# Side-chain replacements in a minibinder against ureidoglycolate hydrolase

The starting design was a helical minibinder of 76 residues that rested its second and third helices against an alphaproteobacterial ureidoglycolate hydrolase, an enzyme of allantoin degradation.

Target sequence: MTTELALRPTQISVDEFALYGELIVPMDDGVLFGPNDARLDIKGGIPRLYIMRLQPRELQFKRITRHAAVTQCLAALGGREWLIAVAPPIVSINRSLMPDPSSIRAFRVSGNCAIKLHKGCWHAGPFFEGSEVDFINLELSDTNEVDHINCALDQEFGITMRFEV

Starting sequence: NYEKKRKKLSPKNKKRLDKVAKTLSTLMKILADLGKEAEKAKGDKKKSKIVAEAIEDVKYLIDVASNKIKSILKLA

Computed backbone of the complex, before any changes:
């Protein structure tokens, strides 16, 4: 038996997202590489950029994941709004370290933007309402095979999380 | 003084501050553990590089959390 906890999403912003990753927003063509660019680390393997097609699902989760080897980037195509839950990164080779469930936050991502997740950032998503959404997904060729450090929130803490929209 | 400024914060901002402070404490523990892993990795160039990069990543996040604490305390 699990307890269901509600997460109320807040609108993503540069300042509020900084501990989890970086919000990537449009800039004028011709602006040179500088401190406003997201800092990526994709050198841990072969970079993989693809369009990930996802179907709608219930706005709930019982598992949260981190990637230790890559700063994963995500952007919804088609102007679609989506939700992500995050917790502060665990930057450690110790795979047994678990997130503090009380630190899990939810963000609403909308508009012409992408996100970059810090290495080790816990996340669950993307989630969205309506029909299927296509996402730009930048990661490594083996991220899905070898770089998923999971926390089963239901098994570890007796909880299930739901986005309150 | 941290406690003096904290007492002047609204209940909402005290909560925000305390969550970031807890995150900072966790990051500092992770940094200490990485220091131990760096000692264990001596003589292994591959592991040493991985641990060194993790240390730099954690130091960056500690800086982000510290700056957020300062920003919240200015609301006192």
């Amino acid at each position: 038996m699990t307890t269901e906890l509600a997460l109320r999403p807040t609108q993503i912003s540069v300042d509020e997202f900084a501990l989890y990753g970086e919000l990537i927003v449009p800039m004028d063509d011709g602006v040179l590489f500088g401190p406003n660019d997201a800092r990526l680390d994709i050198k841990g393997g072969i970079p993989r950029l693809y369009i990930m097609r996802l179907q709608p699902r219930e706005l709930q989760f019982k598992r949260i994941t981190r990637h230790a080897a890559v700063t994963q980037c995500l952007a919804a195509l088609g102007g679609r709004e989506w939700l992500i839950a995050v917790a502060p990164p665990i930057v450690s080779i110790n795979r047994s370290l678990m997130p503090d469930p009380s630190s899990i936050r939810a963000f609403r991502v909308s508009g012409n933007c992408a996100i970059k997740l810090h290495k080790g950032c816990w996340h669950a998503g993307p989630f969205f309402e309506g029909s299927e959404v296509d996402f730009i997904n930048l990661e490594l060729s083996d991220t899905n095979e070898v770089d998923h450090i999971n926390c089963a929130l239901d098994q570890e803490f007796g909880i299930t999380m739901r986005f309150e929209v | 003084n941290y406690e003096k400024k904290r007492k002047k914060l609204s209940p909402k901002n005290k909560k925000r501050l305390d969550k970031v402070a807890k995150t900072l404490s966790t990051l500092m523990k992770i940094l200490a553990d990485l220091g131990k892993e760096a000692e264990k990795a001596k003589g292994d160039k591959k592991k040493s590089k991985i641990v060194a990069e993790a240390i730099e990543d954690v130091k960056y996040l500690i800086d982000v959390a510290s700056n957020k604490i300062k920003s919240i305390l200015k609301l006192a």

All structures and binding outcomes were computed, and none came from measurement.

Binder Thr23, Ile30, Val58 and Leu61 lay along the target loop from Pro88 to Val91, and binder Val64 met Ala18 and Leu19 of a target helix. Salt bridges joined binder Lys22 to target Asp100, binder Asp57 to target Lys119, and binder Lys68 to target Asp15 and Glu16. Each candidate was compared with its parent sequence, the best design up to that point.

1. The binder was changed by replacing valine 58 with isoleucine, and predicted binding was greatly impaired. Val58, in helix 3, had rested against target Val91, whereas the candidate could not be placed reliably on the target. The site may have lacked room for even one more carbon.

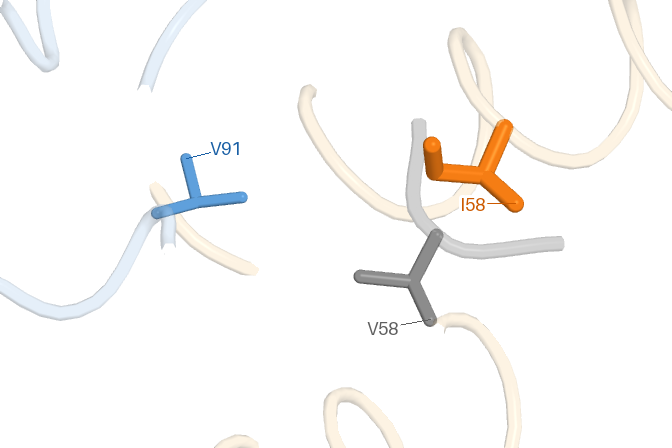
Valine 58 to isoleucine beside target Val91, with the old side chain gray, the new one orange and the target blue. The close-ups each come from a single predicted structure, whose polar contacts are dashed; the text follows the consensus of the predictions, so the two can differ.

2. With threonine 23 to lysine and tyrosine 60 to threonine in place, the binder was expected to bind far worse. Thr23, in helix 2, had contacted target Leu19 and Pro88, while Tyr60 only grazed target His118. No convincing complex emerged. A charge may have suited the nonpolar patch poorly, but neither replacement was tested alone.

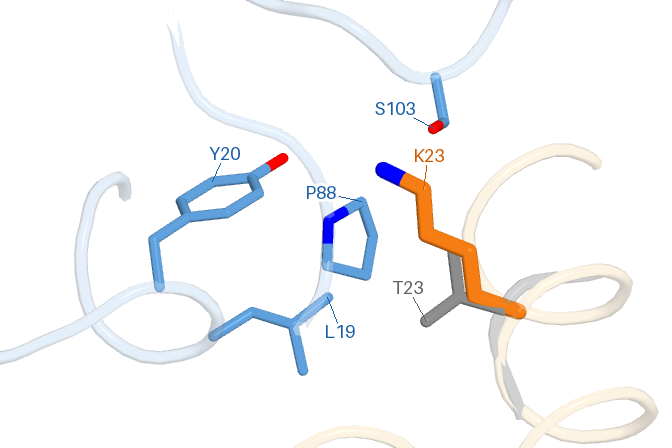
Threonine 23 to lysine, overlaid on the parent's pose near target Leu19, Tyr20, Pro88 and Ser103.

3. The consequence of valine 58 to lysine for predicted complex formation was a large loss. Packing against target Val91 gave way to an uncertain binding position. Lysine, like isoleucine, is larger than valine, again suggesting limited space, and burying its charge would add a further cost.

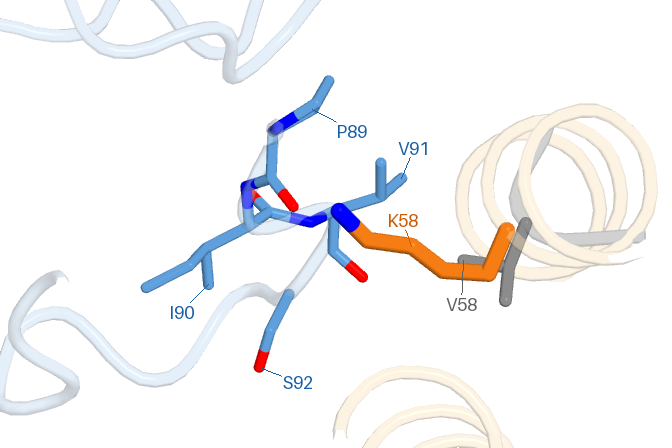
Valine 58 to lysine, overlaid on the parent's pose near target Pro89 through Ser92.

4. Relative to the parent sequence, leucine 27 to phenylalanine with alanine 54 to proline greatly weakened the modelled association. The original residues had lightly touched target Pro89 and Val91, respectively, and the candidate found no dependable placement. Proline lacks the backbone hydrogen that helices rely on and may have distorted helix 3.

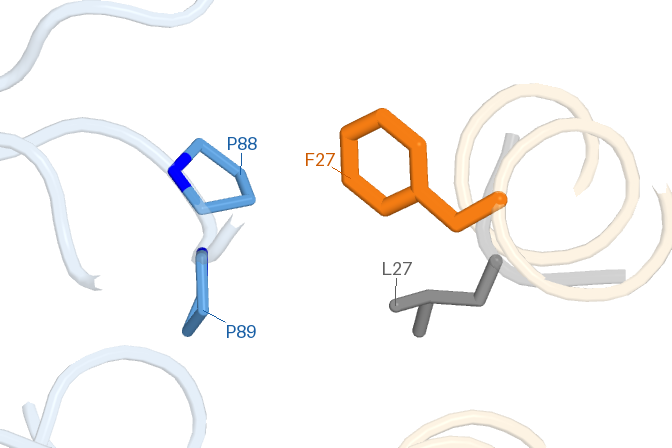
Leucine 27 to phenylalanine, overlaid on the parent's pose near target Pro88 and Pro89.

5. The binder received leucine 34 to arginine and lysine 68 to arginine, and severe impairment of predicted binding followed. Leu34 had skirted target Val91, and Lys68 had paired with target Asp15 and Glu16. Arginine added charge at the first site and preserved it at the second, but the complex was too uncertain to show which change mattered.

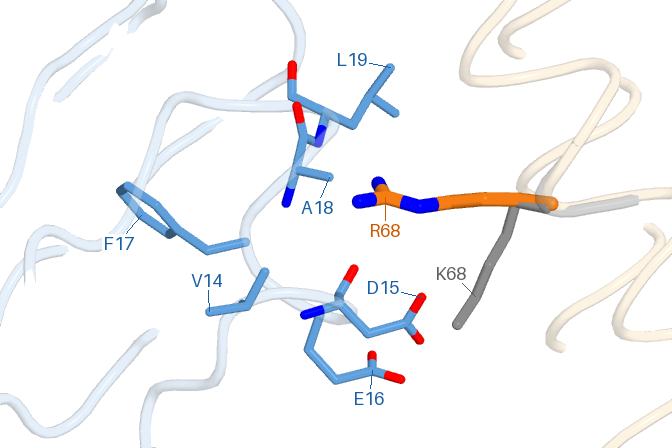
Lysine 68 to arginine, overlaid on the parent's pose near target Val14 through Leu19.

6. With isoleucine 30 changed to tryptophan, the binder was predicted to bind far worse. Ile30, in helix 2, had leaned on target Ile90, and the candidate had no well-defined bound arrangement. The rigid indole ring was possibly too bulky to fit beside the loop.

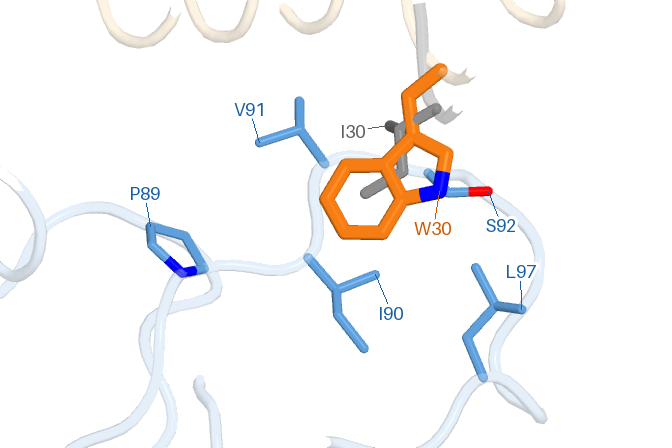
Isoleucine 30 to tryptophan near target Pro89 through Ser92 and Leu97.

7. For isoleucine 30 to leucine, the computed consequence was a loss in complex formation. No reliable arrangement remained in which to trace the former contact with target Ile90. Because leucine matches isoleucine in size and is similarly nonpolar, side-chain shape probably mattered here.

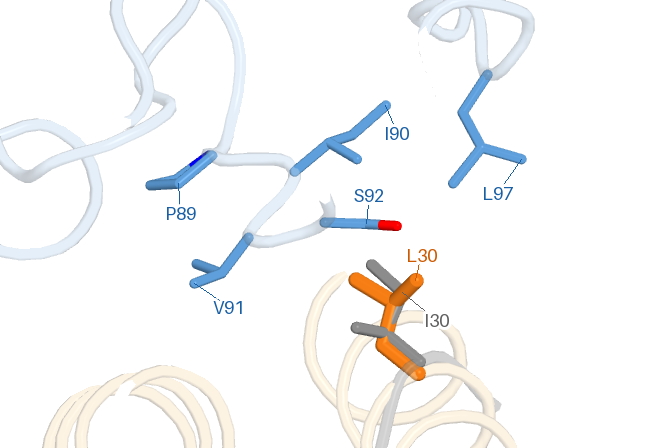
Isoleucine 30 to leucine near target Pro89 through Ser92 and Leu97.

8. Relative to the parent sequence, alanine 54 to methionine greatly strengthened the predicted association. Ala54, in helix 3, had scarcely reached target Val91, whereas methionine lay along Val91, Ser92 and Ile93. Its long, flexible side chain apparently covered loop surface that alanine left open. Binder Thr23 lost contact with target Leu19. This candidate became the parent sequence.

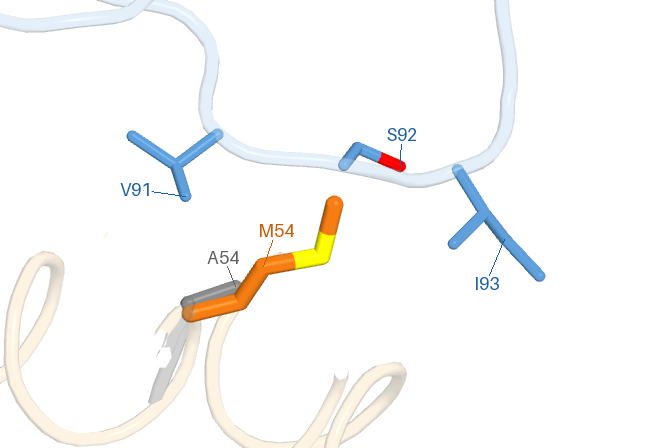
Alanine 54 to methionine beside target Val91, Ser92 and Ile93.

9. The binder was altered by valine 64 to phenylalanine, which sharply impaired modelled binding. Val64, in helix 3, had fitted against target Ala18 and Leu19, but the candidate could not be positioned with confidence. An aromatic ring may have held the facing helices apart.

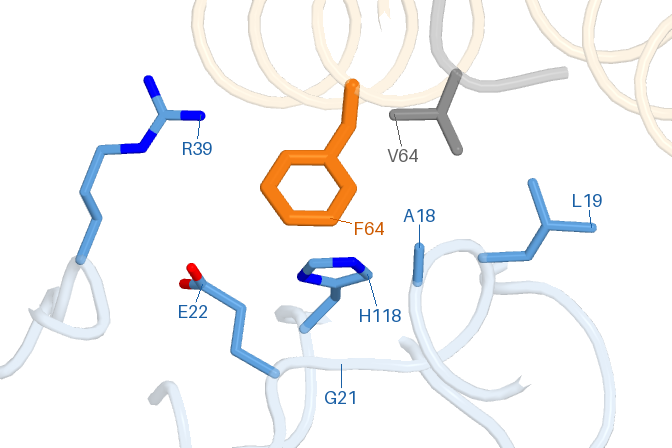
Valine 64 to phenylalanine near target Ala18, Leu19, Glu22, Arg39 and His118.

10. With lysine 5 to leucine and lysine 68 to leucine in place, the binder was expected to bind about as well. Position 5, in helix 1, made no lasting target contact in either form. Position 68 traded a salt bridge with target Glu16 for packing against Leu19, which also gained binder Val20 and Thr23 as neighbours and lost Val64. These exchanges may have balanced, and the parent sequence was kept.

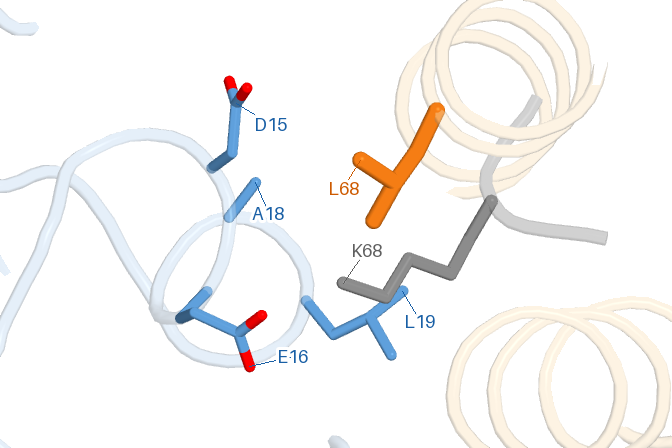
Lysine 68 to leucine beside target Asp15, Glu16, Ala18 and Leu19.

11. The consequence of leucine 27 to phenylalanine alone was a gain in predicted complex formation. Where leucine had brushed target Pro89, the ring settled against Pro88 and Pro89, consistent with the favorable stacking of aromatic rings on proline. This pointed to Pro54 as the likelier problem in candidate 4, although the parents differed. Phe27 was carried forward.

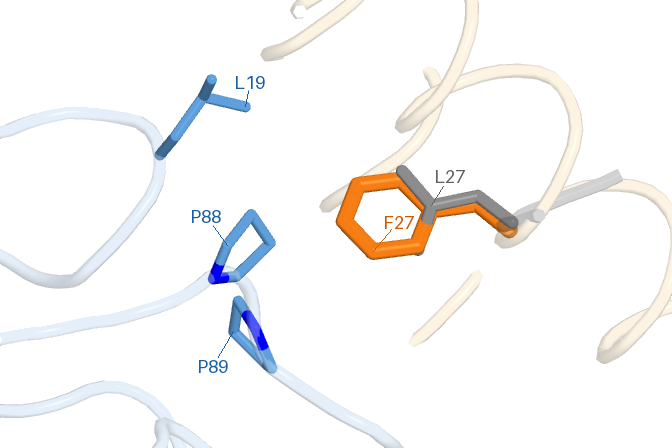
Leucine 27 to phenylalanine near target Leu19, Pro88 and Pro89.

12. Relative to the parent sequence, leucine 34 to phenylalanine greatly weakened the computed association. Both side chains only grazed target Val91. Binder Tyr60 gained contact with target His118, but binder Glu37 and Met54 both lost target Ile93. The larger residue may have dislodged that end of the interface.

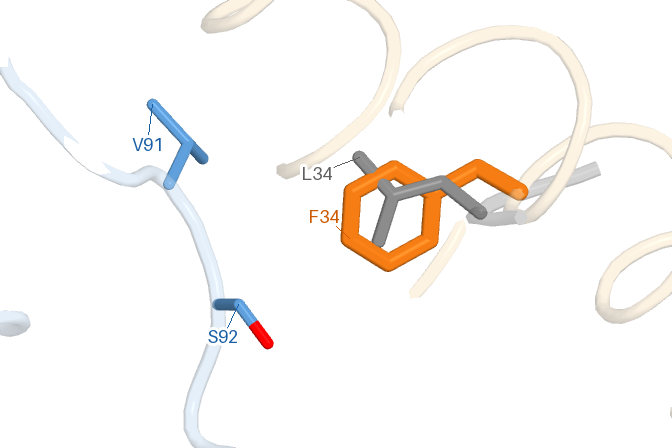
Leucine 34 to phenylalanine near target Val91 and Ser92.

13. The binder was changed by isoleucine 30 to glutamine and lysine 68 to leucine, and predicted binding was enhanced. Position 30 exchanged packing against target Ile90 for a hydrogen bond to the Val91 backbone. Position 68 gave up a hydrogen bond to the target Asp15 backbone and its Glu16 salt bridge to lie against Asp15, Ala18 and Leu19. Binder Thr23 and Tyr60 gained packing, while Val58 and Val64 lost some. The neutral result of candidate 10 hinted at a role for glutamine, but neither replacement was isolated. Both entered the parent sequence.

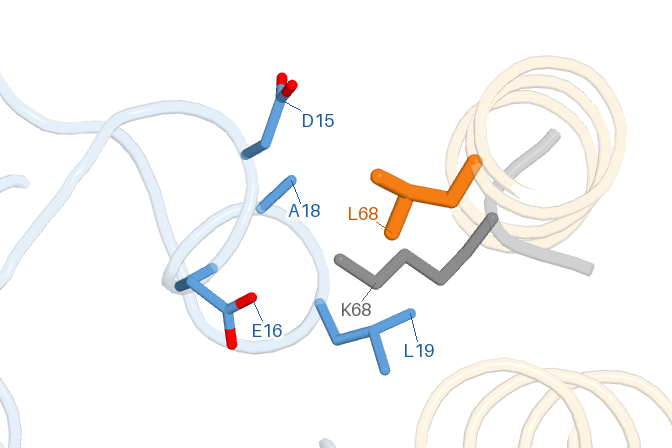
Lysine 68 to leucine beside target Asp15, Glu16, Ala18 and Leu19.

14. With isoleucine 50 changed to glutamate, the binder was predicted to bind much the same. Neither residue at this helix 3 position held a steady contact with the target, which probably explained why the added charge mattered little. The replacement was not retained.

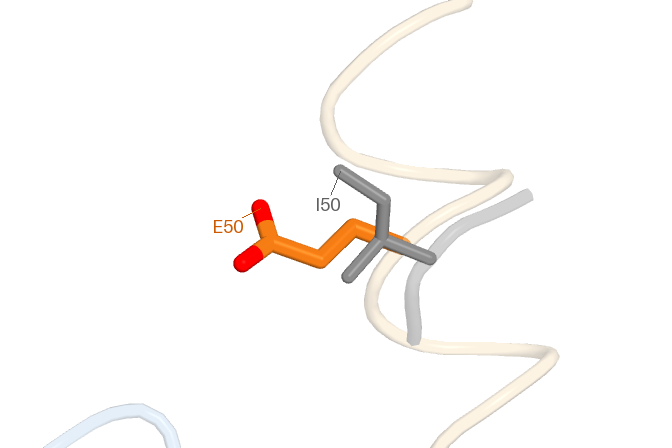
Isoleucine 50 to glutamate, with no target residue near enough to be drawn.

15. For arginine 16 to tyrosine with threonine 23 to phenylalanine, the modelled consequence was a loss in complex formation. Tyr16, in helix 2, still touched target Glu16 and hydrogen-bonded to the Asp15 backbone, but arginine's salt bridge to Glu16 was gone. Phe23 kept target Leu19 and Pro88 and added Ser103. Either the missing charge pair or the added bulk could have been responsible.

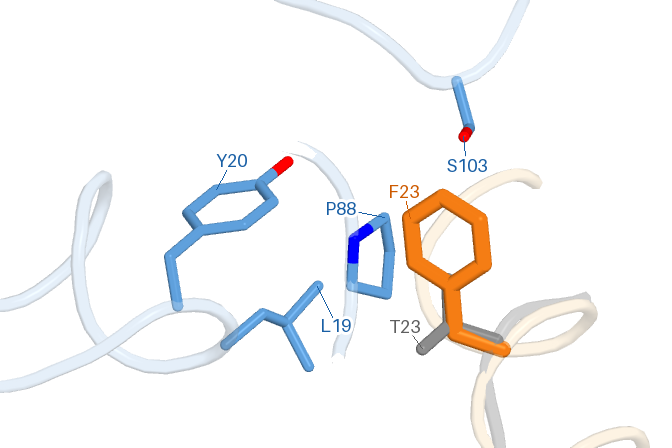
Threonine 23 to phenylalanine near target Leu19, Tyr20, Pro88 and Ser103.

16. Relative to the parent sequence, methionine 54 to valine with aspartate 57 to lysine greatly weakened the predicted association. The shorter valine kept target Val91 but lost Ser92 and Ile93. Lys57 removed an acidic residue from near target Asp41, yet turned the salt bridge with target Lys119 into a meeting of positive charges. Both changes plausibly hurt, despite new packing of binder Lys57 and Val58 against target Val91.

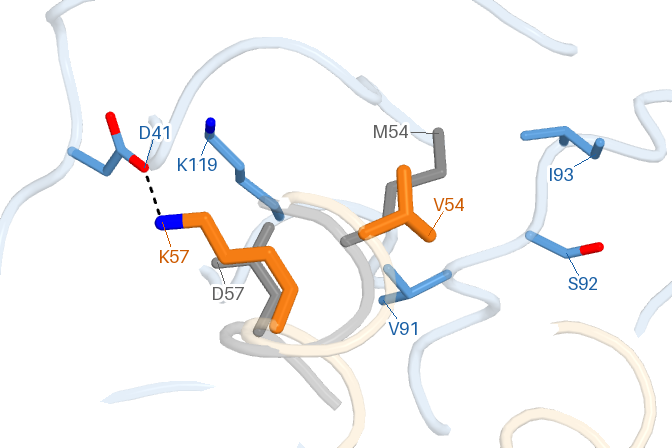
Methionine 54 to valine and aspartate 57 to lysine near target Asp41, Val91 through Ile93, and Lys119.

Candidate 13 was the best design overall. It differed from the start by Phe27, Gln30, Met54 and Leu68, was predicted to bind far better, and had a confidently modelled interface.

Final sequence: NYEKKRKKLSPKNKKRLDKVAKTLSTFMKQLADLGKEAEKAKGDKKKSKIVAEMIEDVKYLIDVASNLIKSILKLA

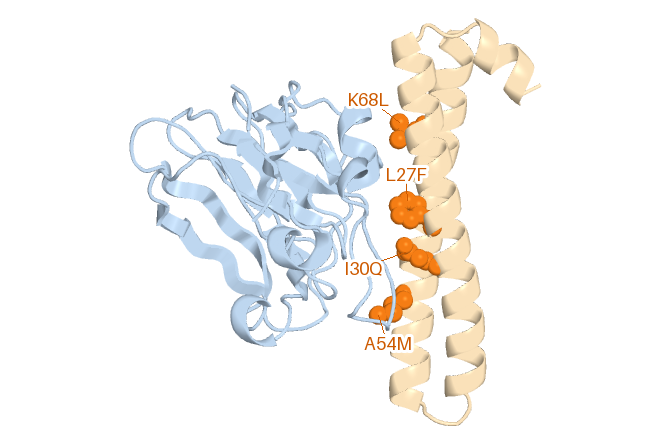
The final complex, with the target pale blue, the binder pale orange and side chains that differ from the start as orange spheres.

The predictions favored a binder that covered the target loop from Pro88 to Ile93. The clearest support was for a long, flexible, nonpolar side chain at binder position 54 and an aromatic ring at 27 against target Pro89. A hydrogen-bonding glutamine at 30 and a leucine at 68, facing the target helix, were favored as a pair. The best design also kept compact residues at 23, 58 and 64, Leu61 against target Pro89 and His118, and Arg16, Lys22 and Asp57 opposite target Glu16, Asp100 and Lys119, although Leu61 and Lys22 were never varied.

The predictions disfavored the larger side chains tried at binder positions 34, 58 and 64, and tryptophan or leucine at 30. Paired replacements argued less firmly against proline or valine at 54, lysine or phenylalanine at 23, loss of the positive charge at 16, and a positive charge at 57 facing target Lys119.